# Fitting a minibinder to ribosome-binding factor A

This site on bacterial ribosome-binding factor A poses a mixed chemical problem: a strand edge offers backbone hydrogen bonds, nonpolar side chains need covering, and the neighboring helix carries polar and acidic groups. How can one small protein suit all three?

Target sequence: MSKRSEKIAETIHETVSSLLSRGLNDPRIGFVTIIAVELNEDLTLAKIFYTVIGDDNVKKNTDAGLNSAKGHIRKELGRVLTMRHIPEILFKFDKSQEYGNRIDSILREIGTVRDGDDTENNH

Starting binder: SKEEEKLFEFLKKLFKAAKEKKRLLTVYVNQENKKGEQVPFSLNVPKNSKEELKERAKKFIKENETEEFKEIVKIVKIILKAVEAL

In silico complex, binder last:
């Protein structure tokens, strides 16, 4: 990324962090970590990578809450960025950084707690 | 507890990775009570600001250590331990 692109990505990250700190008044957003913000080459799309502490329901709720906040985030970005066009916001769950899942798999192999993630199949 | 230990180890790895890559990392947690009141906590893991992160977590714990918000305070205590481990 260029220096300009990196600075814009950092500003986007700080803006999202600030809005979260002030409370988005959305209880669907419980325990989330914002890992990175990446801009495309055209500076038209910002991918905001996140991870969530919780099960699949918590992940779904967090995704819904974050996506409902996109308009608010873009409005605030329009106030702080001097760009002609404010990038679109895309929240991406970071599956490649799911350290918990990989670590749990390793721990199961060492003989700790088996992850019994079998849902009962309806037949 | 075992779940608290897993959370601590996860946060330690995440904070270490953020420090090594020199990338901003934001942690956010929130609790809503029965009246709809929310107490959010967040911090950024900026390079070389360990003492600021510790102070934010300690202040939050002191201000919100009540029966009503004991669960988020418990989580923020784990976050503080992970910051101290940096």
């Amino acid at each position: 990324m260029s220096k300009r692109s990196e600075k814009i990505a950092e500003t986007i990250h700080e803006t999202v962090s600030s809005l979260l700190s002030r409370g988005l008044n959305d209880p669907r957003i419980g325990f989330v970590t914002i890992i990175a913000v990446e801009l495309n080459e055209d500076l038209t799309l910002a991918k905001i990578f996140y991870t969530v502490i919780g099960d699949d329901n918590v992940k779904k709720n967090t995704d819904a809450g974050l996506n409902s906040a996109k308009g608010h985030i873009r409005k605030e970005l329009g106030r702080v960025l001097t760009m002609r066009h404010i990038p679109e916001i895309l929240f991406k769950f970071d599956k490649s950084q799911e350290y918990g899942n990989r670590i749990d798999s390793i721990l199961r192999e060492i003989g700790t707690v088996r992850d019994g993630d079998d849902t009962e199949n309806n037949h | 507890s075992k779940e608290e230990e897993k959370l601590f180890e996860f946060l330690k790895k995440l904070f270490k990775a953020a420090k090594e890559k020199k990338r901003l990392l934001t942690v956010y947690v929130n609790q809503e009570n029965k009246k709809g009141e929310q107490v959010p906590f967040s911090l950024n893991v900026p390079k070389n600001s360990k003492e600021e992160l510790k102070e934010r977590a300690k202040k939050f714990i002191k201000e919100n250590e009540t029966e009503e918000f004991k669960e988020i305070v418990k989580i923020v205590k784990i976050i503080l331990k992970a910051v101290e481990a940096l």

Every structure and binding change here is a computed prediction, not an observation. Each mutant is compared with the baseline, the best design so far. Changes are always in the binder, while three-letter names refer to the target unless marked otherwise.

## The loop and first helix

Q: Loop leucine 24 rests against His13. If we change it to glutamate, should we expect the binder to improve?

A: No, expect a decline. Glutamate still touches His13 but sits near the like charge of Glu14, and the pose shifts. Repulsion is the likely cause, and leucine stays.

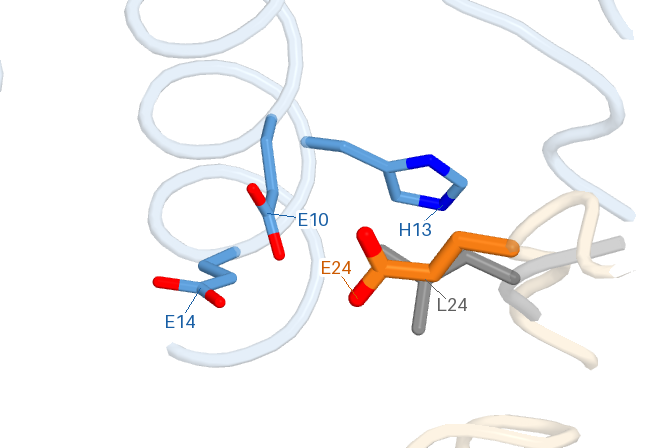
Leucine 24 to glutamate beside Glu10, His13 and Glu14, with the old side chain gray, the new orange and the target blue. Each close-up shows one of several predicted models, with close polar atoms joined by dashes; the text goes by what most predictions agree on, which may be fewer bonds.

Q: In the first helix, lysine 6 has no steady contact, phenylalanine 10 meets Tyr99, and leucine 14 grazes Thr33. Is predicted binding lower or higher after changing lysine 6 to isoleucine, phenylalanine 10 to methionine and leucine 14 to glutamine?

A: Higher, and this becomes the baseline. Isoleucine packs against Arg102 and Ile103, methionine reaches Ile53 as well as Tyr99, and glutamine brushes Thr33, Thr51 and Gln97. Broader nonpolar contact may help, though no single change can take the credit.

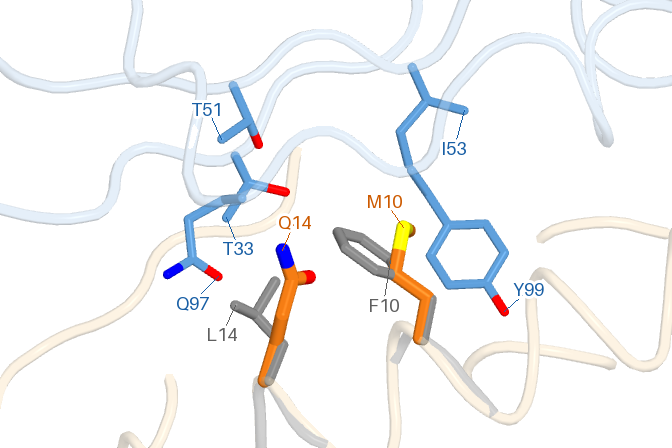
Phenylalanine 10 to methionine and leucine 14 to glutamine, overlaid near Thr33, Thr51, Ile53, Gln97 and Tyr99.

Q: Helix leucine 7 covers Phe31 and Ile103, loop arginine 23 grazes Ala36, and strand asparagine 30 pairs backbones with Gly30. What is the predicted effect of changing leucine 7 to arginine, arginine 23 to leucine and asparagine 30 to glutamate?

A: Negative, strongly so. Arginine moves to Ile53, the new leucine finds no steady partner, and glutamate bonds to the Asn25 backbone instead. Charge on a nonpolar patch and lost strand pairing are both plausible costs.

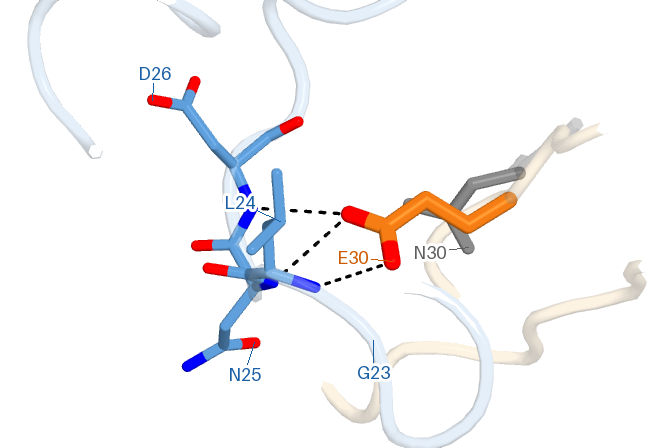
Asparagine 30 to glutamate, overlaid near Gly23, Leu24, Asn25 and Asp26.

## The strands and flanking helices

Q: On the strands, asparagine 30 pairs with Gly30, glutamine 31 touches Ile110, and glutamine 38 touches Asn25. Is changing asparagine 30 to arginine, glutamine 31 to arginine and glutamine 38 to tyrosine likely to make the binder stickier?

A: No, likely unchanged, so the baseline stands. The binder's Arg30 keeps its pairing and lies along Asp26 and Pro27; it and the tyrosine both hydrogen-bond to Asn25. The other arginine trades Ile110 for the Gly30 backbone. Gains and losses may cancel.

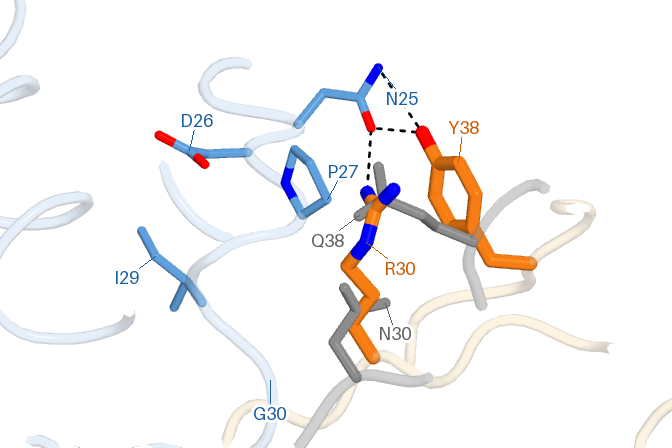
Asparagine 30 to arginine and glutamine 38 to tyrosine near Asn25, Asp26, Pro27 and Gly30.

Q: Isoleucine 75, in the third helix, contacts Phe31, Ile106 and Ile110. Good or bad for predicted binding: isoleucine 75 to glycine?

A: Bad. Glycine hardly reaches Phe31, and although the binder's Ile79 now touches that ring, it apparently cannot replace the lost packing. Glycine may also loosen the helix.

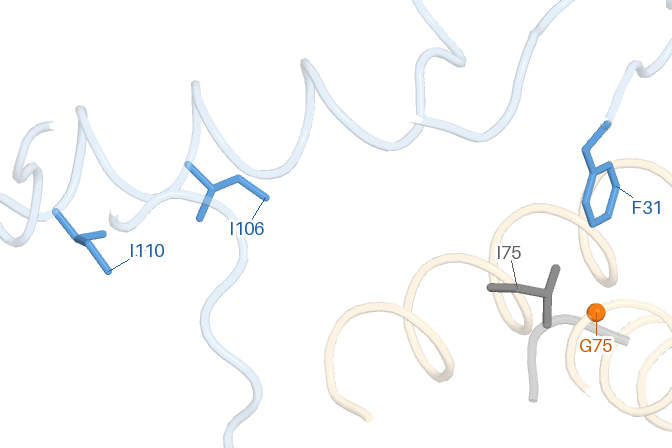
Isoleucine 75 to glycine beside Phe31, Ile106 and Ile110.

Q: Proline 40, on the second strand, only skims Leu20, Ser21 and Gly23. If we change it to asparagine, should we expect improvement?

A: Yes, improvement is expected, and the change is kept. Asparagine sits against Ser21 and hydrogen-bonds to its backbone, while the binder's Asn30 gains a bond to the Ile29 backbone. Offering a hydrogen-bond donor, which proline lacks, probably helps.

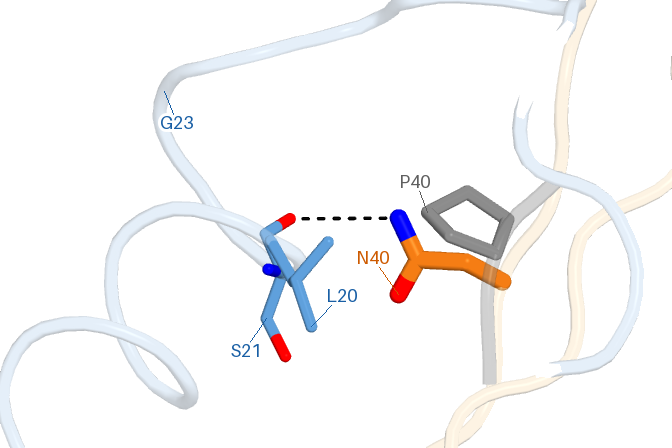
Proline 40 to asparagine near Leu20, Ser21 and Gly23.

Q: Glutamate 3, in the first helix, brushes Ile103. Is predicted binding lower or higher after changing glutamate 3 to lysine?

A: Neither; essentially the same. Lysine makes no steady contact, and the binder's Ile6 leaves Ile103. Charge seems unimportant at this fringe, and glutamate remains.

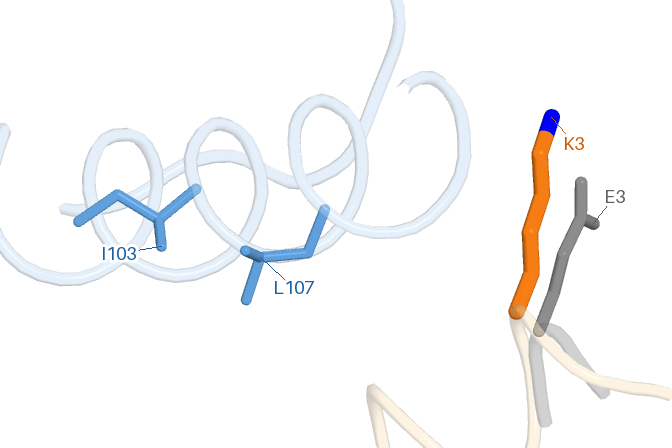
Glutamate 3 to lysine near Ile103 and Leu107.

## Along the strand edge

Q: Helix glutamine 14 lightly touches Thr33, Thr51 and Gln97; on the strands, glutamate 32 grazes Pro27 and asparagine 44 hydrogen-bonds to Ser17. What is the predicted effect of changing glutamine 14 to threonine, glutamate 32 to isoleucine and asparagine 44 to tyrosine?

A: Sharply negative. Threonine skims Thr33 and Tyr99, isoleucine meets Pro27, and tyrosine leaves Ser17 for His13 and Glu14. The binder's Leu25 loses Ile35. The bulky ring might displace the strands, but the causes cannot be separated.

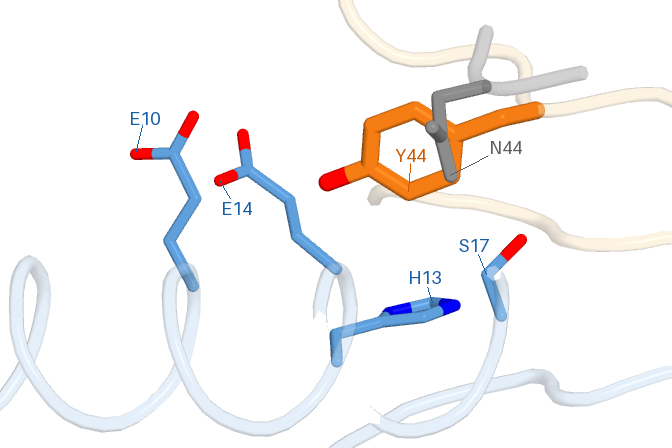
Asparagine 44 to tyrosine near Glu10, His13, Glu14 and Ser17.

Q: Arginine 23 brushes Ala36 and Glu38. First-strand threonine 26 hydrogen-bonds to His13 and pairs with Ile34, while asparagine 30 bonds to Ile29 and Gly30. Is changing arginine 23 to glutamine, threonine 26 to isoleucine and asparagine 30 to alanine likely to make the binder stickier?

A: No, likely far less sticky. The mutant cannot be placed reliably on the target, so its contacts are unknown. Losing threonine's hydroxyl beside His13 is one suspect.

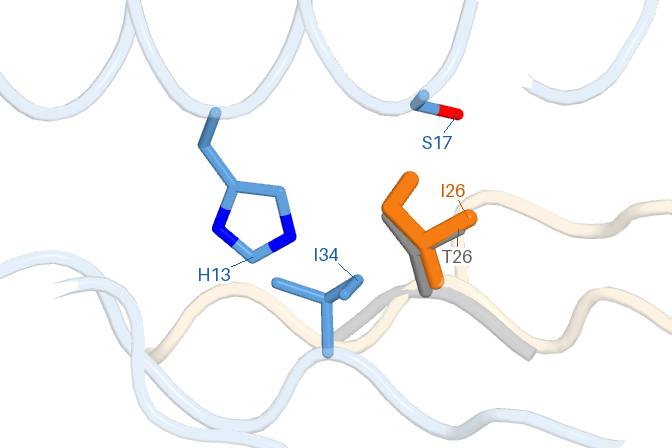
Threonine 26 to isoleucine, laid onto the baseline pose beside His13, Ser17 and Ile34.

Q: First-strand valine 29 sits against Phe31. Good or bad for predicted binding: valine 29 to glutamine?

A: Very bad. Glutamine still touches Phe31 and even bonds to its backbone, but the binder's Asn30 loses its pairing with Gly30, and its Tyr28 loses a bond to Leu20. Compact, strand-favoring valine probably holds this segment in place.

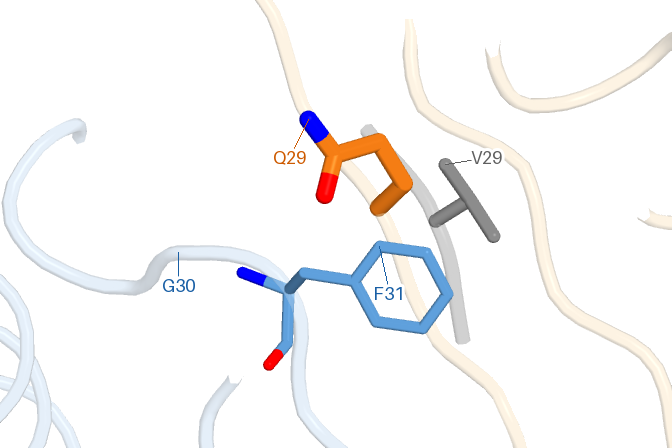
Valine 29 to glutamine beside Gly30 and Phe31.

Q: Neighboring tyrosine 28 covers Leu20 and Ile29, bonds to the Leu20 backbone and pairs with Val32. If we change it to asparagine, should we expect improvement?

A: No, expect a large decline. The pairing and some Leu20 contact survive, but the Ile29 contact and the bond to Leu20 disappear. The binder's Asn40 switches its bond from Ser21 to Leu20. Asparagine is probably too small and polar to replace the ring.

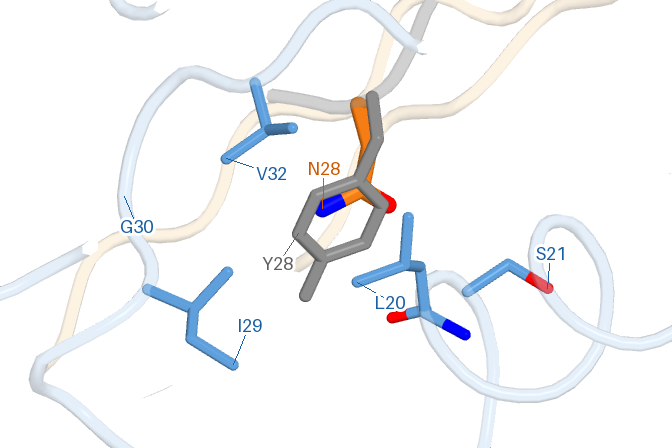
Tyrosine 28 to asparagine among Leu20, Ser21, Ile29, Gly30 and Val32.

## The second strand and the rim

Q: Second-strand serine 42 hydrogen-bonds to Ser21. Is predicted binding lower or higher after changing serine 42 to threonine?

A: About the same, so the baseline holds. Threonine packs against Ser21 without the hydrogen bond, apparently an even trade.

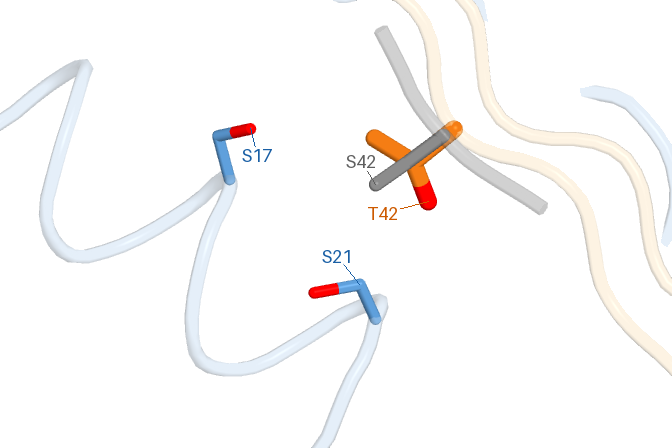
Serine 42 to threonine near Ser17 and Ser21.

Q: Serine 42 bonds to Ser21, asparagine 44 bonds to Ser17, and third-helix lysine 74 has no steady partner. What is the predicted effect of changing serine 42 to threonine, asparagine 44 to leucine and lysine 74 to tryptophan?

A: Positive, and all three are carried forward. Threonine meets Ser21, leucine lies against Glu14, and tryptophan covers Ile106. The binder's Gln14 also gains bonds to Thr33 and Thr51. Since threonine alone is neutral, the new packing from leucine, tryptophan or both probably matters more.

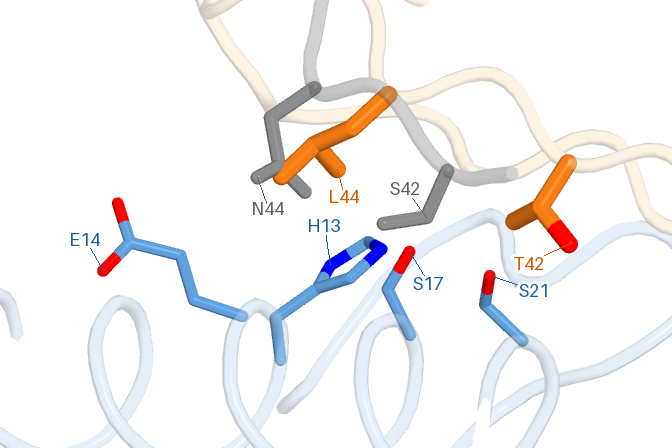
Asparagine 44 to leucine and serine 42 to threonine beside His13, Glu14, Ser17 and Ser21.

Q: Methionine 10 touches Ile53 and Tyr99, asparagine 30 bonds to Ile29 and Gly30, and loop lysine 47 forms a salt bridge with Glu14. Is changing methionine 10 to leucine, asparagine 30 to glycine and lysine 47 to arginine likely to make the binder stickier?

A: No, likely less sticky. Leucine keeps both partners and arginine bridges Glu10 as well as Glu14, but glycine retains only the Gly30 pairing. The lost Ile29 bond or a floppier strand may outweigh the extra salt bridge.

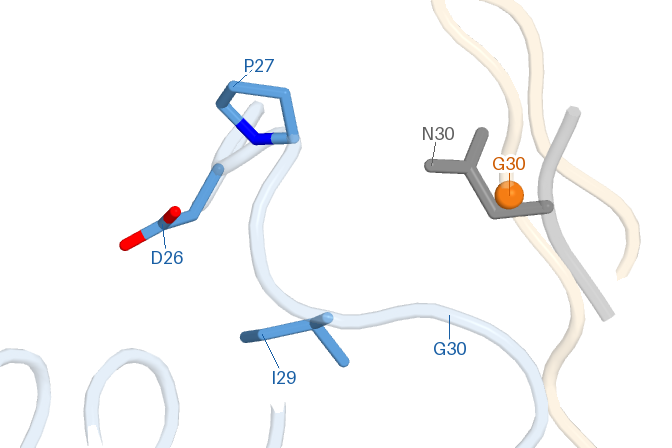
Asparagine 30 to glycine near Asp26, Pro27, Ile29 and Gly30.

Q: On the strands, leucine 25 touches Ile35, asparagine 30 bonds to Ile29 and Gly30, and asparagine 40 bonds to Ser21. Good or bad for predicted binding: leucine 25 to valine, asparagine 30 to alanine and asparagine 40 to glutamine?

A: Bad. Valine and glutamine keep their predecessors' partners, while alanine pairs with Gly30 but drops the Ile29 bond. That loss recurs suggestively, though it is never tested alone.

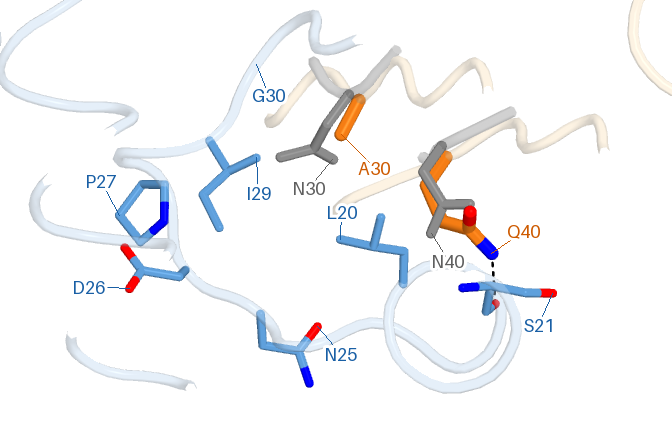
Asparagine 30 to alanine and asparagine 40 to glutamine near Ser21, Asn25, Ile29 and Gly30.

Q: Loop arginine 23 now lies against Ala36. If we change it to tryptophan, should we expect improvement?

A: No, expect a decline. Tryptophan leaves Ala36 and only grazes Ile35, while distant contacts with Ile103, Ile110 and Asn25 lapse. The ring seems to find little to cover here.

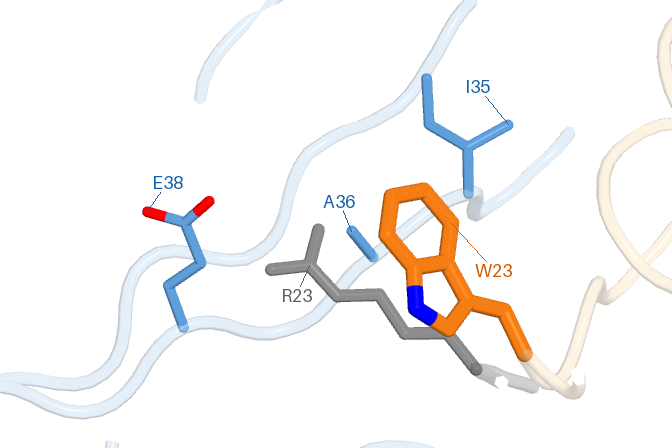
Arginine 23 to tryptophan near Ile35, Ala36 and Glu38.

## The whole interface

The best design combines the three first-helix changes (binder Ile6, Met10 and Gln14) with binder Asn40, Thr42, Leu44 and Trp74. It is predicted to bind far better than the start, with a confidently modelled interface.

Final binder: SKEEEILFEMLKKQFKAAKEKKRLLTVYVNQENKKGEQVNFTLLVPKNSKEELKERAKKFIKENETEEFKEIVWIVKIILKAVEAL

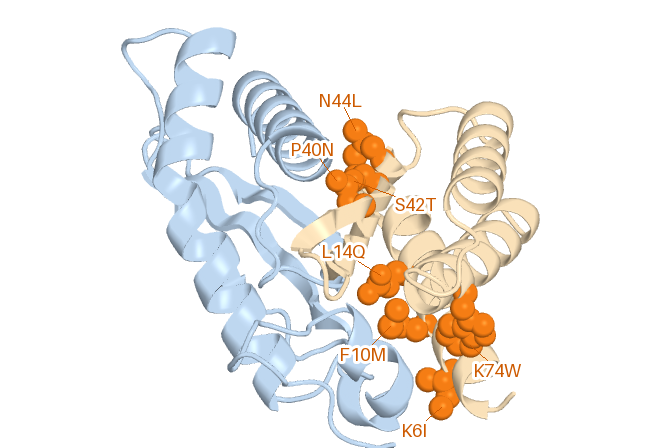
The final complex, with the target pale blue, the binder pale orange and changed side chains as orange spheres.

The predictions favor a binder strand whose positions 26, 28 and 30 pair with target Ile34, Val32 and Gly30. Single changes most firmly support an aromatic ring at binder position 28, compact valine at 29, a nonpolar side chain at 75 over Phe31, and a hydrogen-bond donor at 40 beside Ser21.

Combined changes suggest, less certainly, keeping threonine at 26, asparagine at 30 and glutamine at 14 for hydrogen bonds, with nonpolar residues at 6, 7, 10, 44 and 74. The predictions disfavor acid at 24 near Glu14, tryptophan at 23, and added polar contacts that come at the expense of strand pairing.